Designing a minibinder against a DUF2007 domain-containing protein

A tryptophan in a cysteine-rich loop is the most distinctive residue of this site on a DUF2007 domain-containing protein from Ectothiorhodospiraceae. The site also takes in a helical face and a proline-rich loop.

Target sequence: MEKAAGNLKRVYTVADPLIAGHIETILTERGIHCFVRNRFLTGAAGEIPPLEAWPEVWVAAEDEAVSQRLIDEVVGPPDAPVGNDWQCPDCGETIEGQFAECWRCGGRPE

Starting binder, 84 residues: SLREEALILLGKILQAKMEGKKDEFARNVNRLSKVIKKIGNKKLIKYIRMLIHYAIRFKEGKEGPGFSFDLIKAALDMMRILNQ

In silico complex, binder last:
């Protein structure tokens, strides 16, 4: 029986379950175990549920800081440069520093 | 309006990715491309080029570990521009 770590922390909540689902995917791809509570997949078109029913993304307490930083990077507004543009080593495309991989071919920075 | 249509299409693109519907993803990227070209914003046109390649990579099963991060980042940036 898999058991979540003893302390769980909420790192994200949003009215749009589609965005919450994508945040879950991002965390999972980075190896962070997470759970979505109040997954409201059938929200009526144009209807926003009350805040208590909003989807929430939860992680183990030891993953809170890294999860919050990653979420801030993806959903937060661009601040001062996140990093310099880089060139894809595989195809040569110039990629903005905010992106993890080359959009053209999937190449990663060194 | 064109901006409202673009926002709807972005939502459909994100939904198709979540559901694994590769052809639907590509169809909605193509539709969004036509709408964005009418709007004419340079940043939005750059993002459309990215989304077209994401659709190709998604269909070919060539998603890297950063694919979802980059997709949602691009989509959120486009939404911010469209809501200005």
């Amino acid at each position: 029986m898999e058991k979540a770590a003893g302390n769980l922390k909420r790192v994200y909540t949003v009215a749009d379950p589609l965005i919450a689902g994508h945040i879950e995917t991002i965390l999972t791809e980075r190896g962070i175990h997470c759970f979505v509570r109040n997954r409201f997949l059938t929200g009526a078109a144009g209807e926003i549920p009350p805040l208590e029913a909003w989807p929430e993304v939860w992680v183990a307490a030891e993953d809170e800081a890294v999860s919050q930083r990653l979420i801030d990077e993806v959903v937060g507004p661009p601040d001062a440069p996140v990093g310099n543009d880089w060139q894809c080593p595989d195809c040569g495309e110039t990629i903005e520093g905010q992106f993890a991989e080359c959009w053209r071919c999937g190449g990663r920075p060194e | 309006s064109l901006r409202e249509e673009a926002l709807i299409l972005l939502g459909k693109i994100l939904q198709a990715k979540m559901e694994g519907k590769k052809d639907e993803f590509a169809r909605n990227v193509n539709r969004l491309s036509k709408v964005i070209k009418k709007i004419g914003n340079k940043k939005l046109i750059k993002y459309i080029r990215m989304l077209i390649h994401y659709a190709i990579r998604f269909k070919e099963g060539k998603e890297g570990p950063g694919f979802s991060f980059d997709l949602i980042k691009a989509a959120l940036d486009m939404m911010r521009i469209l809501n200005q």

The binder meets the target mainly through its helices 1, 3 and 4. Every structure and outcome described here is computed, and none is measured. Each mutant is made from the best design so far and compared with it, and a change is carried forward only where stated.

1. Q: What does Phe67→Lys, near the start of binder helix 4, do to the starting design? A: Predicted affinity falls. The phenylalanine only grazes target Glu101, yet the lysine mutant cannot be placed reliably on the target. With no trustworthy new contacts to compare, the cause remains open.

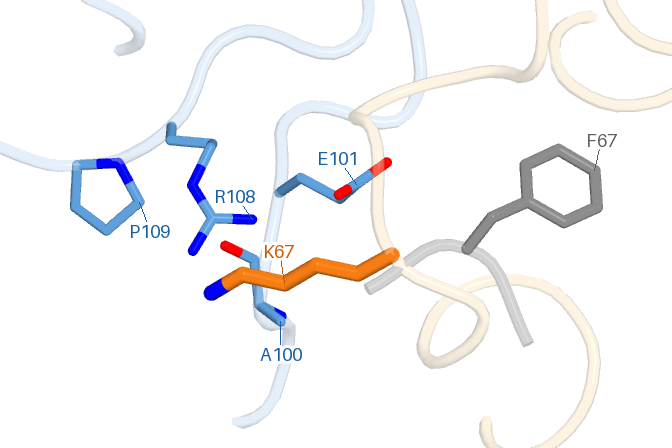
Phe67→Lys laid onto the earlier design's pose, with the old side chain in gray, the new one in orange, and target Ala100, Glu101, Arg108 and Pro109 in blue. Throughout, dashed lines are the polar contacts of just the one model drawn; only those that persist from model to model count as bonds in the text.

2. Q: How does Gly64→Lys, in the binder loop before helix 4, fare? A: The mutant is a poorer predicted binder. The glycine makes only marginal contact with target Glu101, and the mutant has no dependable bound position. Glycine allows backbone turns that other residues resist, so lysine may disturb the loop's shape.

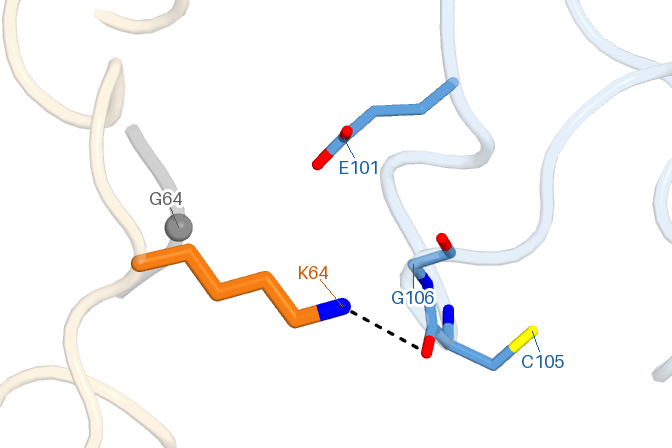
Gly64→Lys, with target Glu101, Cys105 and Gly106.

3. Q: What follows from Phe67→Leu in binder helix 4? A: It is disfavored by the calculation. The original ring scarcely reaches target Glu101, but with leucine the binder's placement again becomes uncertain. Leucine is neutral and hydrophobic, which suggests that charge alone does not explain the result with lysine.

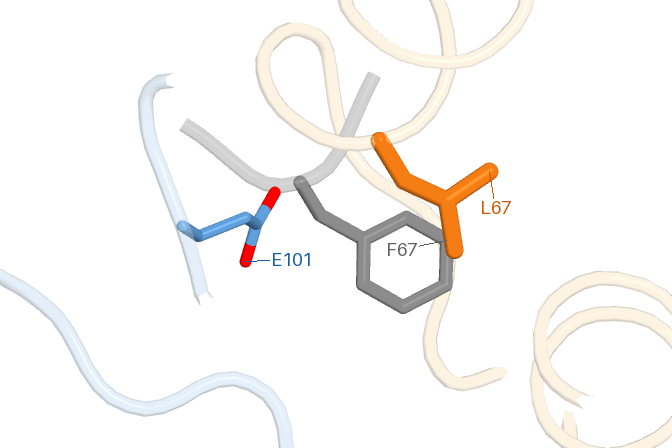
Phe67→Leu, with target Glu101.

4. Q: What is the effect of Arg80→Trp, near the end of binder helix 4? A: Predicted affinity rises sharply, and the change is carried forward. Arginine hydrogen-bonds to the backbone of target Val75 and Gly76, whereas tryptophan lies against target Pro77 and Pro78. Proline rings sit well on aromatic faces, and this pairing probably offers more than hydrogen bonds for which water competes.

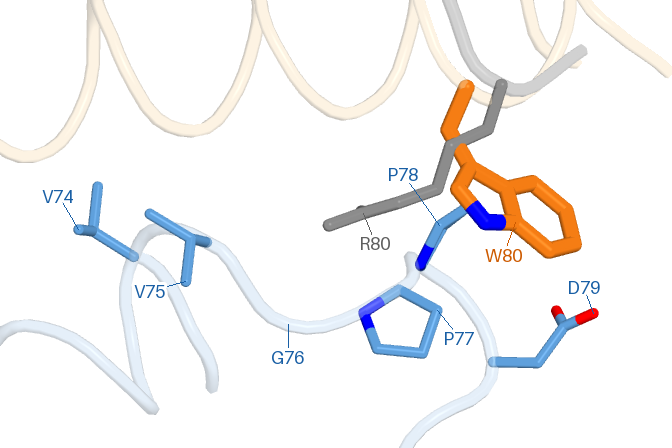
Arg80→Trp, with the target stretch from Val74 to Asp79, including Pro77 and Pro78.

5. Q: How does Gly11→His, in binder helix 1, compare with the best design so far? A: It is far superior by the score and is kept. Glycine hardly reaches target Leu18, while histidine rests against it and hydrogen-bonds to target Asp16. A flat ring bearing polar nitrogens seems well matched to a spot where a hydrophobic side chain adjoins an acidic one.

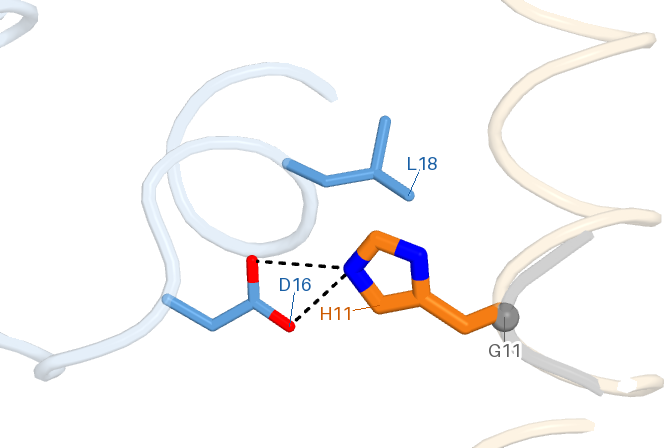
Gly11→His, with target Asp16 and Leu18.

6. Q: What happens with Gln15→Ile, one turn further along binder helix 1? A: Predicted affinity is lower. Both side chains lean on target Leu18, but binder Met18 loses its contact with that leucine, while binder Asp77 gains a hydrogen bond to target Gln98. The branched isoleucine may upset the local fit by more than the new bond repays.

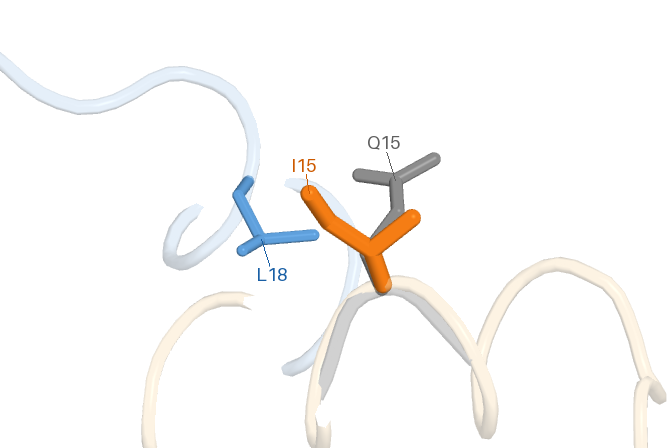
Gln15→Ile, with target Leu18.

7. Q: Where does His11→Asn, in binder helix 1, rank? A: This mutant is a much poorer predicted binder. Histidine's hydrogen bond to target Asp16 and its packing against target Leu18 both dwindle to faint contacts. Asparagine can also donate hydrogen bonds, but it apparently lacks the reach and ring surface to serve both partners.

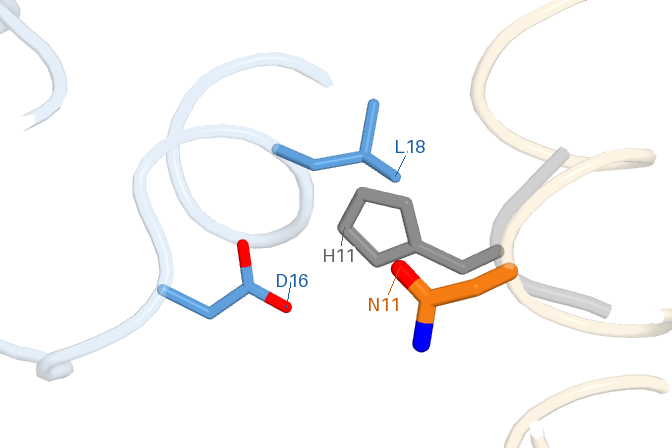
His11→Asn, with target Asp16 and Leu18.

8. Q: What does Phe67→Ile do in binder helix 4? A: Predicted affinity falls steeply. Phenylalanine brushes target Glu101, and isoleucine makes no consistent target contact. Binder Leu76 gains contact with target Val74, but hydrogen bonds vanish between binder Arg57 and the target Cys102 backbone, and between the binder Gly66 backbone and target Glu101. Since lysine and leucine also lose ground here, the aromatic ring may brace this part of the binder.

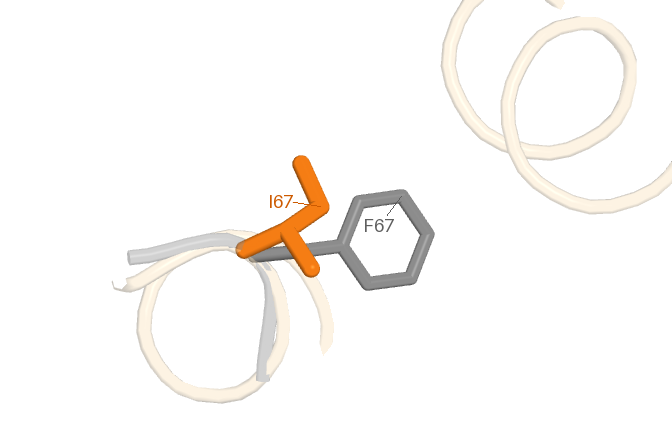
Phe67→Ile, with the old binder laid onto the new pose and no target residue near enough to draw.

9. Q: How does the calculation treat His53→Leu in binder helix 3? A: It is strongly disfavored. Histidine lies against target Trp103 and Arg104, while leucine retains only the tryptophan contact. A flat, polar ring probably suits this aromatic and charged pair better than a branched hydrocarbon does.

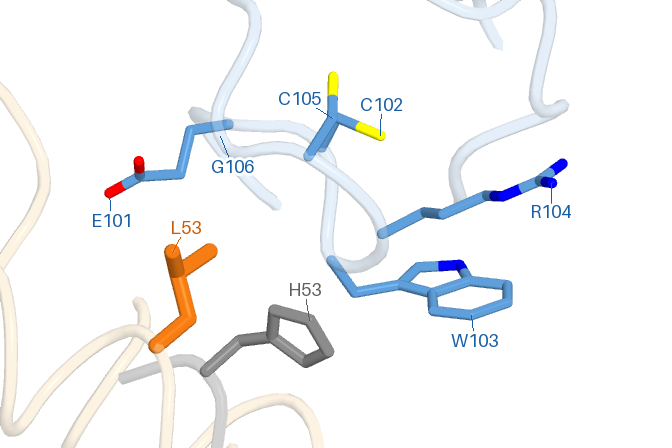
His53→Leu, with the target loop from Glu101 to Gly106, including Trp103 and Arg104.

10. Q: What does the loop change Gly64→Lys do now that the binder carries His11 and Trp80? A: Predicted affinity is far lower. A glancing contact with target Glu101 gives way to one with target Gly106. Binder Arg57 and Gly66 lose the same hydrogen bonds as with Phe67→Ile, and binder Leu76 leaves target Ile19. Both lysine results fit the idea that glycine permits a turn that positions nearby residues.

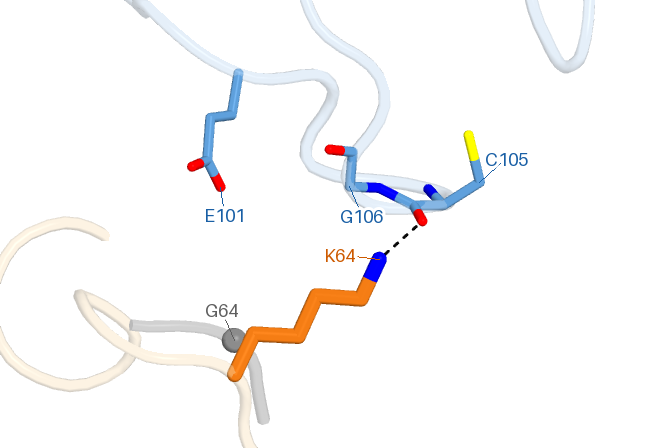
Gly64→Lys, shown beside target Glu101, Cys105 and Gly106.

11. Q: What comes of Gln15→Trp in binder helix 1? A: The mutant is inferior by the score. Tryptophan sits against target Leu18 as glutamine does and finds no new partner, so the contacts do not explain the drop. Taken with isoleucine, it suggests that this position prefers a flexible, polar side chain to hydrophobic bulk.

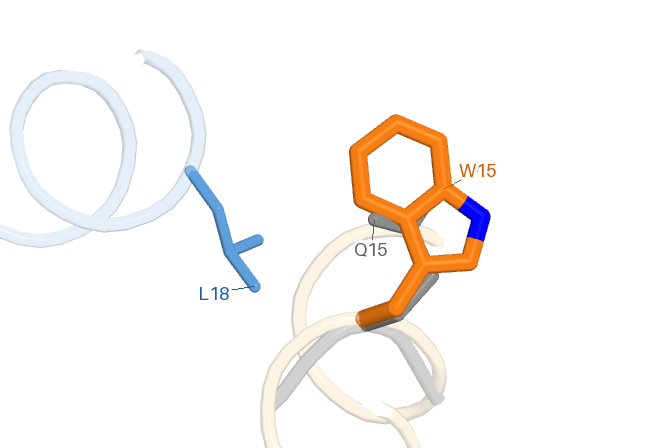
Gln15→Trp, with target Leu18.

12. Q: How does Ile72→Leu, in binder helix 4, turn out? A: It gives a better predicted binder and is carried forward. Leucine keeps isoleucine's contacts with target His22, Ile26 and Val74 and adds target Ile23, although binder Leu76 loses touch with target Ile19. Leucine is the same size but branches farther from the backbone, which may let it settle deeper into this largely hydrophobic patch.

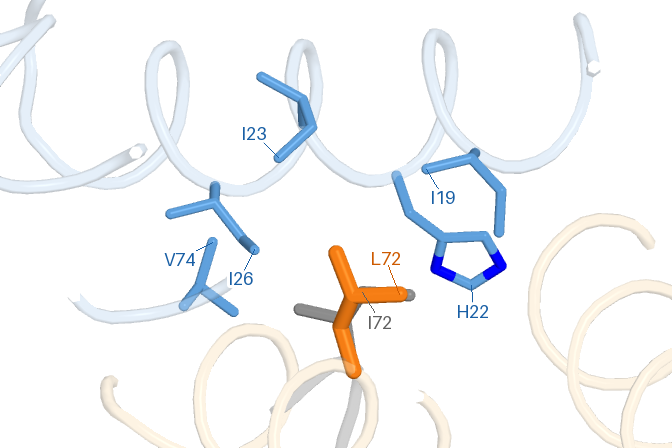
Ile72→Leu, with target Ile19, His22, Ile23, Ile26 and Val74.

13. Q: What is the result of Asp70→Ser in binder helix 4? A: Predicted affinity falls. Aspartate fits against target Phe99 and Ala100 and hydrogen-bonds to the backbone of target Ala100 and Glu101, whereas serine only skims Phe99 and Glu101. Those interactions seem to outweigh the cost of holding a negative charge near the glutamate.

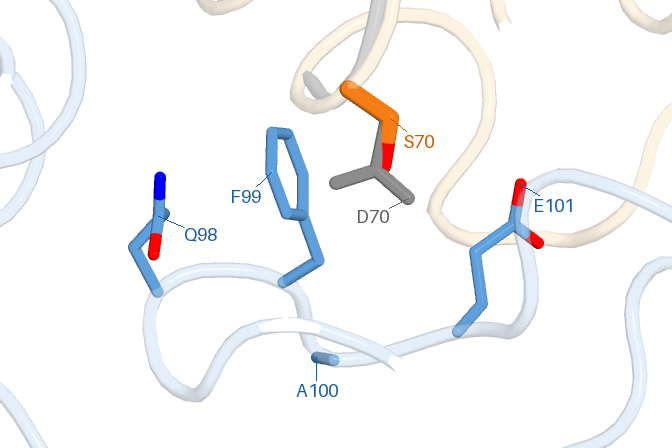
Asp70→Ser, with target Gln98, Phe99, Ala100 and Glu101.

14. Q: How does Trp80→Tyr, in binder helix 4, compare? A: Predicted affinity is about the same, and tryptophan stays. Either ring rests on target Pro77 and Pro78, so an aromatic face appears to matter more than the size of the ring system.

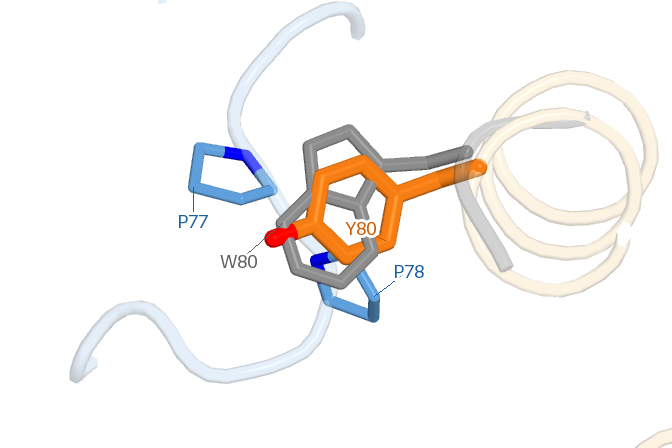
Trp80→Tyr, with target Pro77 and Pro78.

15. Q: What happens with Asp77→Ile in binder helix 4? A: The two designs are roughly level by the score, so aspartate remains. Both residues contact target Pro78. Binder Tyr47 gains packing and a hydrogen bond with target Glu96, and binder Ala74 meets target Phe99, but binder Trp80 loses target Pro77. These shifts may cancel out.

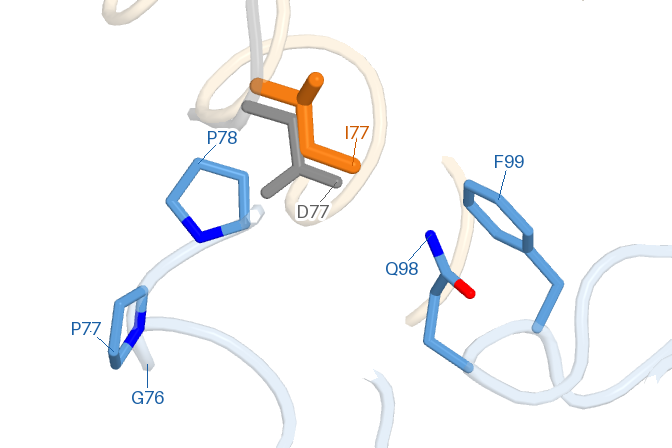
Asp77→Ile, with target Gly76, Pro77, Pro78, Gln98 and Phe99.

16. Q: What is the effect of Ser68→Tyr, early in binder helix 4? A: It is heavily disfavored by the calculation. Serine hydrogen-bonds to target Glu29, while tyrosine bonds to target His22 and lies across target Thr25, Ile26 and Glu29. Binder Arg57 and Leu76 also gain contacts, but binder Leu14 loses its hold on target Leu18 and His22, and binder Lys17 leaves His22 too. The large ring probably wins its place by pushing helix 1 away.

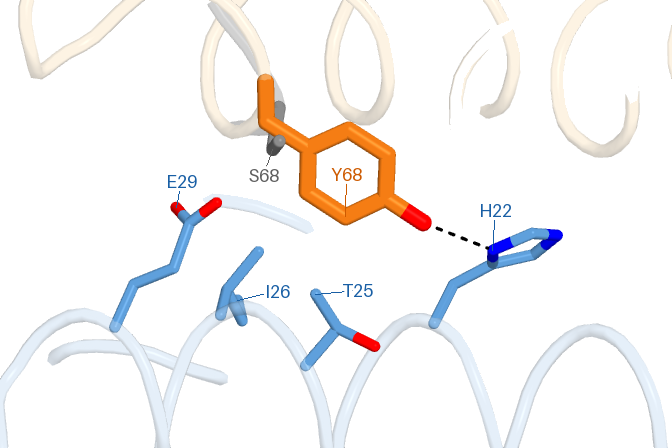
Ser68→Tyr, with target His22, Thr25, Ile26 and Glu29.

17. Q: Where does Phe69→Asn, in binder helix 4, stand? A: Its predicted affinity is much lower. Phenylalanine spans target Ile26, Glu73 and Val74, whereas asparagine reaches only Ile26. A small polar amide presumably covers this mostly nonpolar surface poorly.

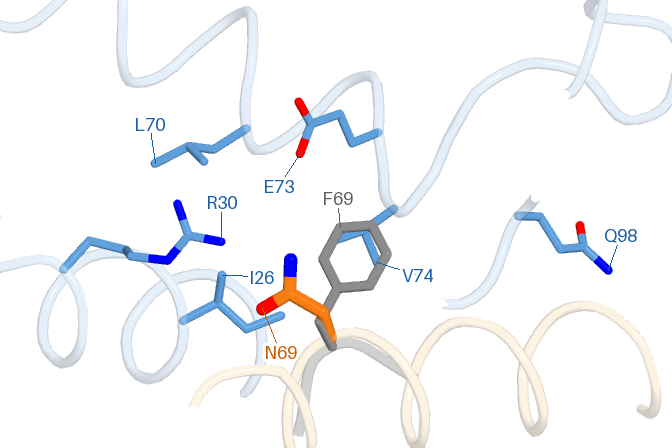
Phe69→Asn, with target Ile26, Arg30, Leu70, Glu73, Val74 and Gln98.

18. Q: What does Asp77→Tyr do in binder helix 4? A: Predicted affinity is essentially unchanged, and the change is not kept. Tyrosine contacts target Pro78 as aspartate does. As with isoleucine, binder Tyr47 and Ala74 pick up target Glu96 and Phe99 respectively, while binder Trp80 gives up target Pro77. The position seems tolerant of very different side chains.

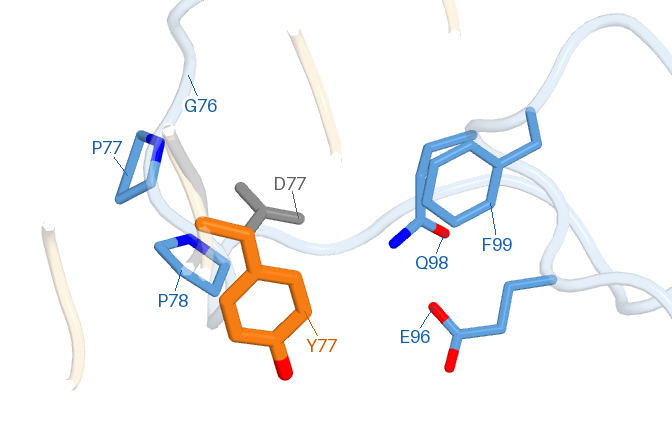
Asp77→Tyr, with target Gly76, Pro77, Pro78, Glu96, Gln98 and Phe99.

The best design overall carries Gly11→His/Ile72→Leu/Arg80→Trp. It is a far better predicted binder than the start, and its interface is modelled with confidence.

Final sequence: SLREEALILLHKILQAKMEGKKDEFARNVNRLSKVIKKIGNKKLIKYIRMLIHYAIRFKEGKEGPGFSFDLLKAALDMMWILNQ

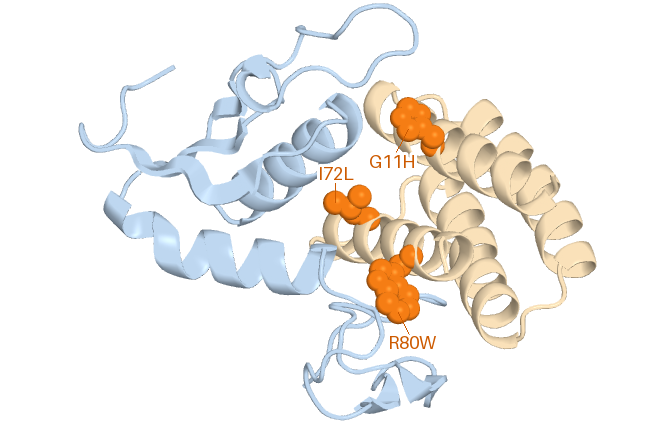
The whole final complex, with the target in pale blue, the binder in pale orange, and the side chains that differ from the start as orange spheres.

What does this target want from a binder? On its helical face, the predictions favor histidine at binder position 11 to engage target Asp16 and Leu18, a large hydrophobic ring at 69, and leucine at 72 to reach target Ile23. Against target Pro77 and Pro78 they favor an aromatic residue at binder position 80, either tryptophan or tyrosine, while binder position 77 accepts aspartate, isoleucine or tyrosine. Along the loop around target Trp103, they favor binder His53 for packing and binder Asp70 for hydrogen bonds to the target backbone.

The predictions also favor keeping binder Gly64 and Phe67, which hardly meet the target but may position residues that do. They disfavor hydrophobic bulk at binder position 15, a large ring in place of binder Ser68, and smaller polar replacements that give up contacts at binder positions 11, 69 and 70.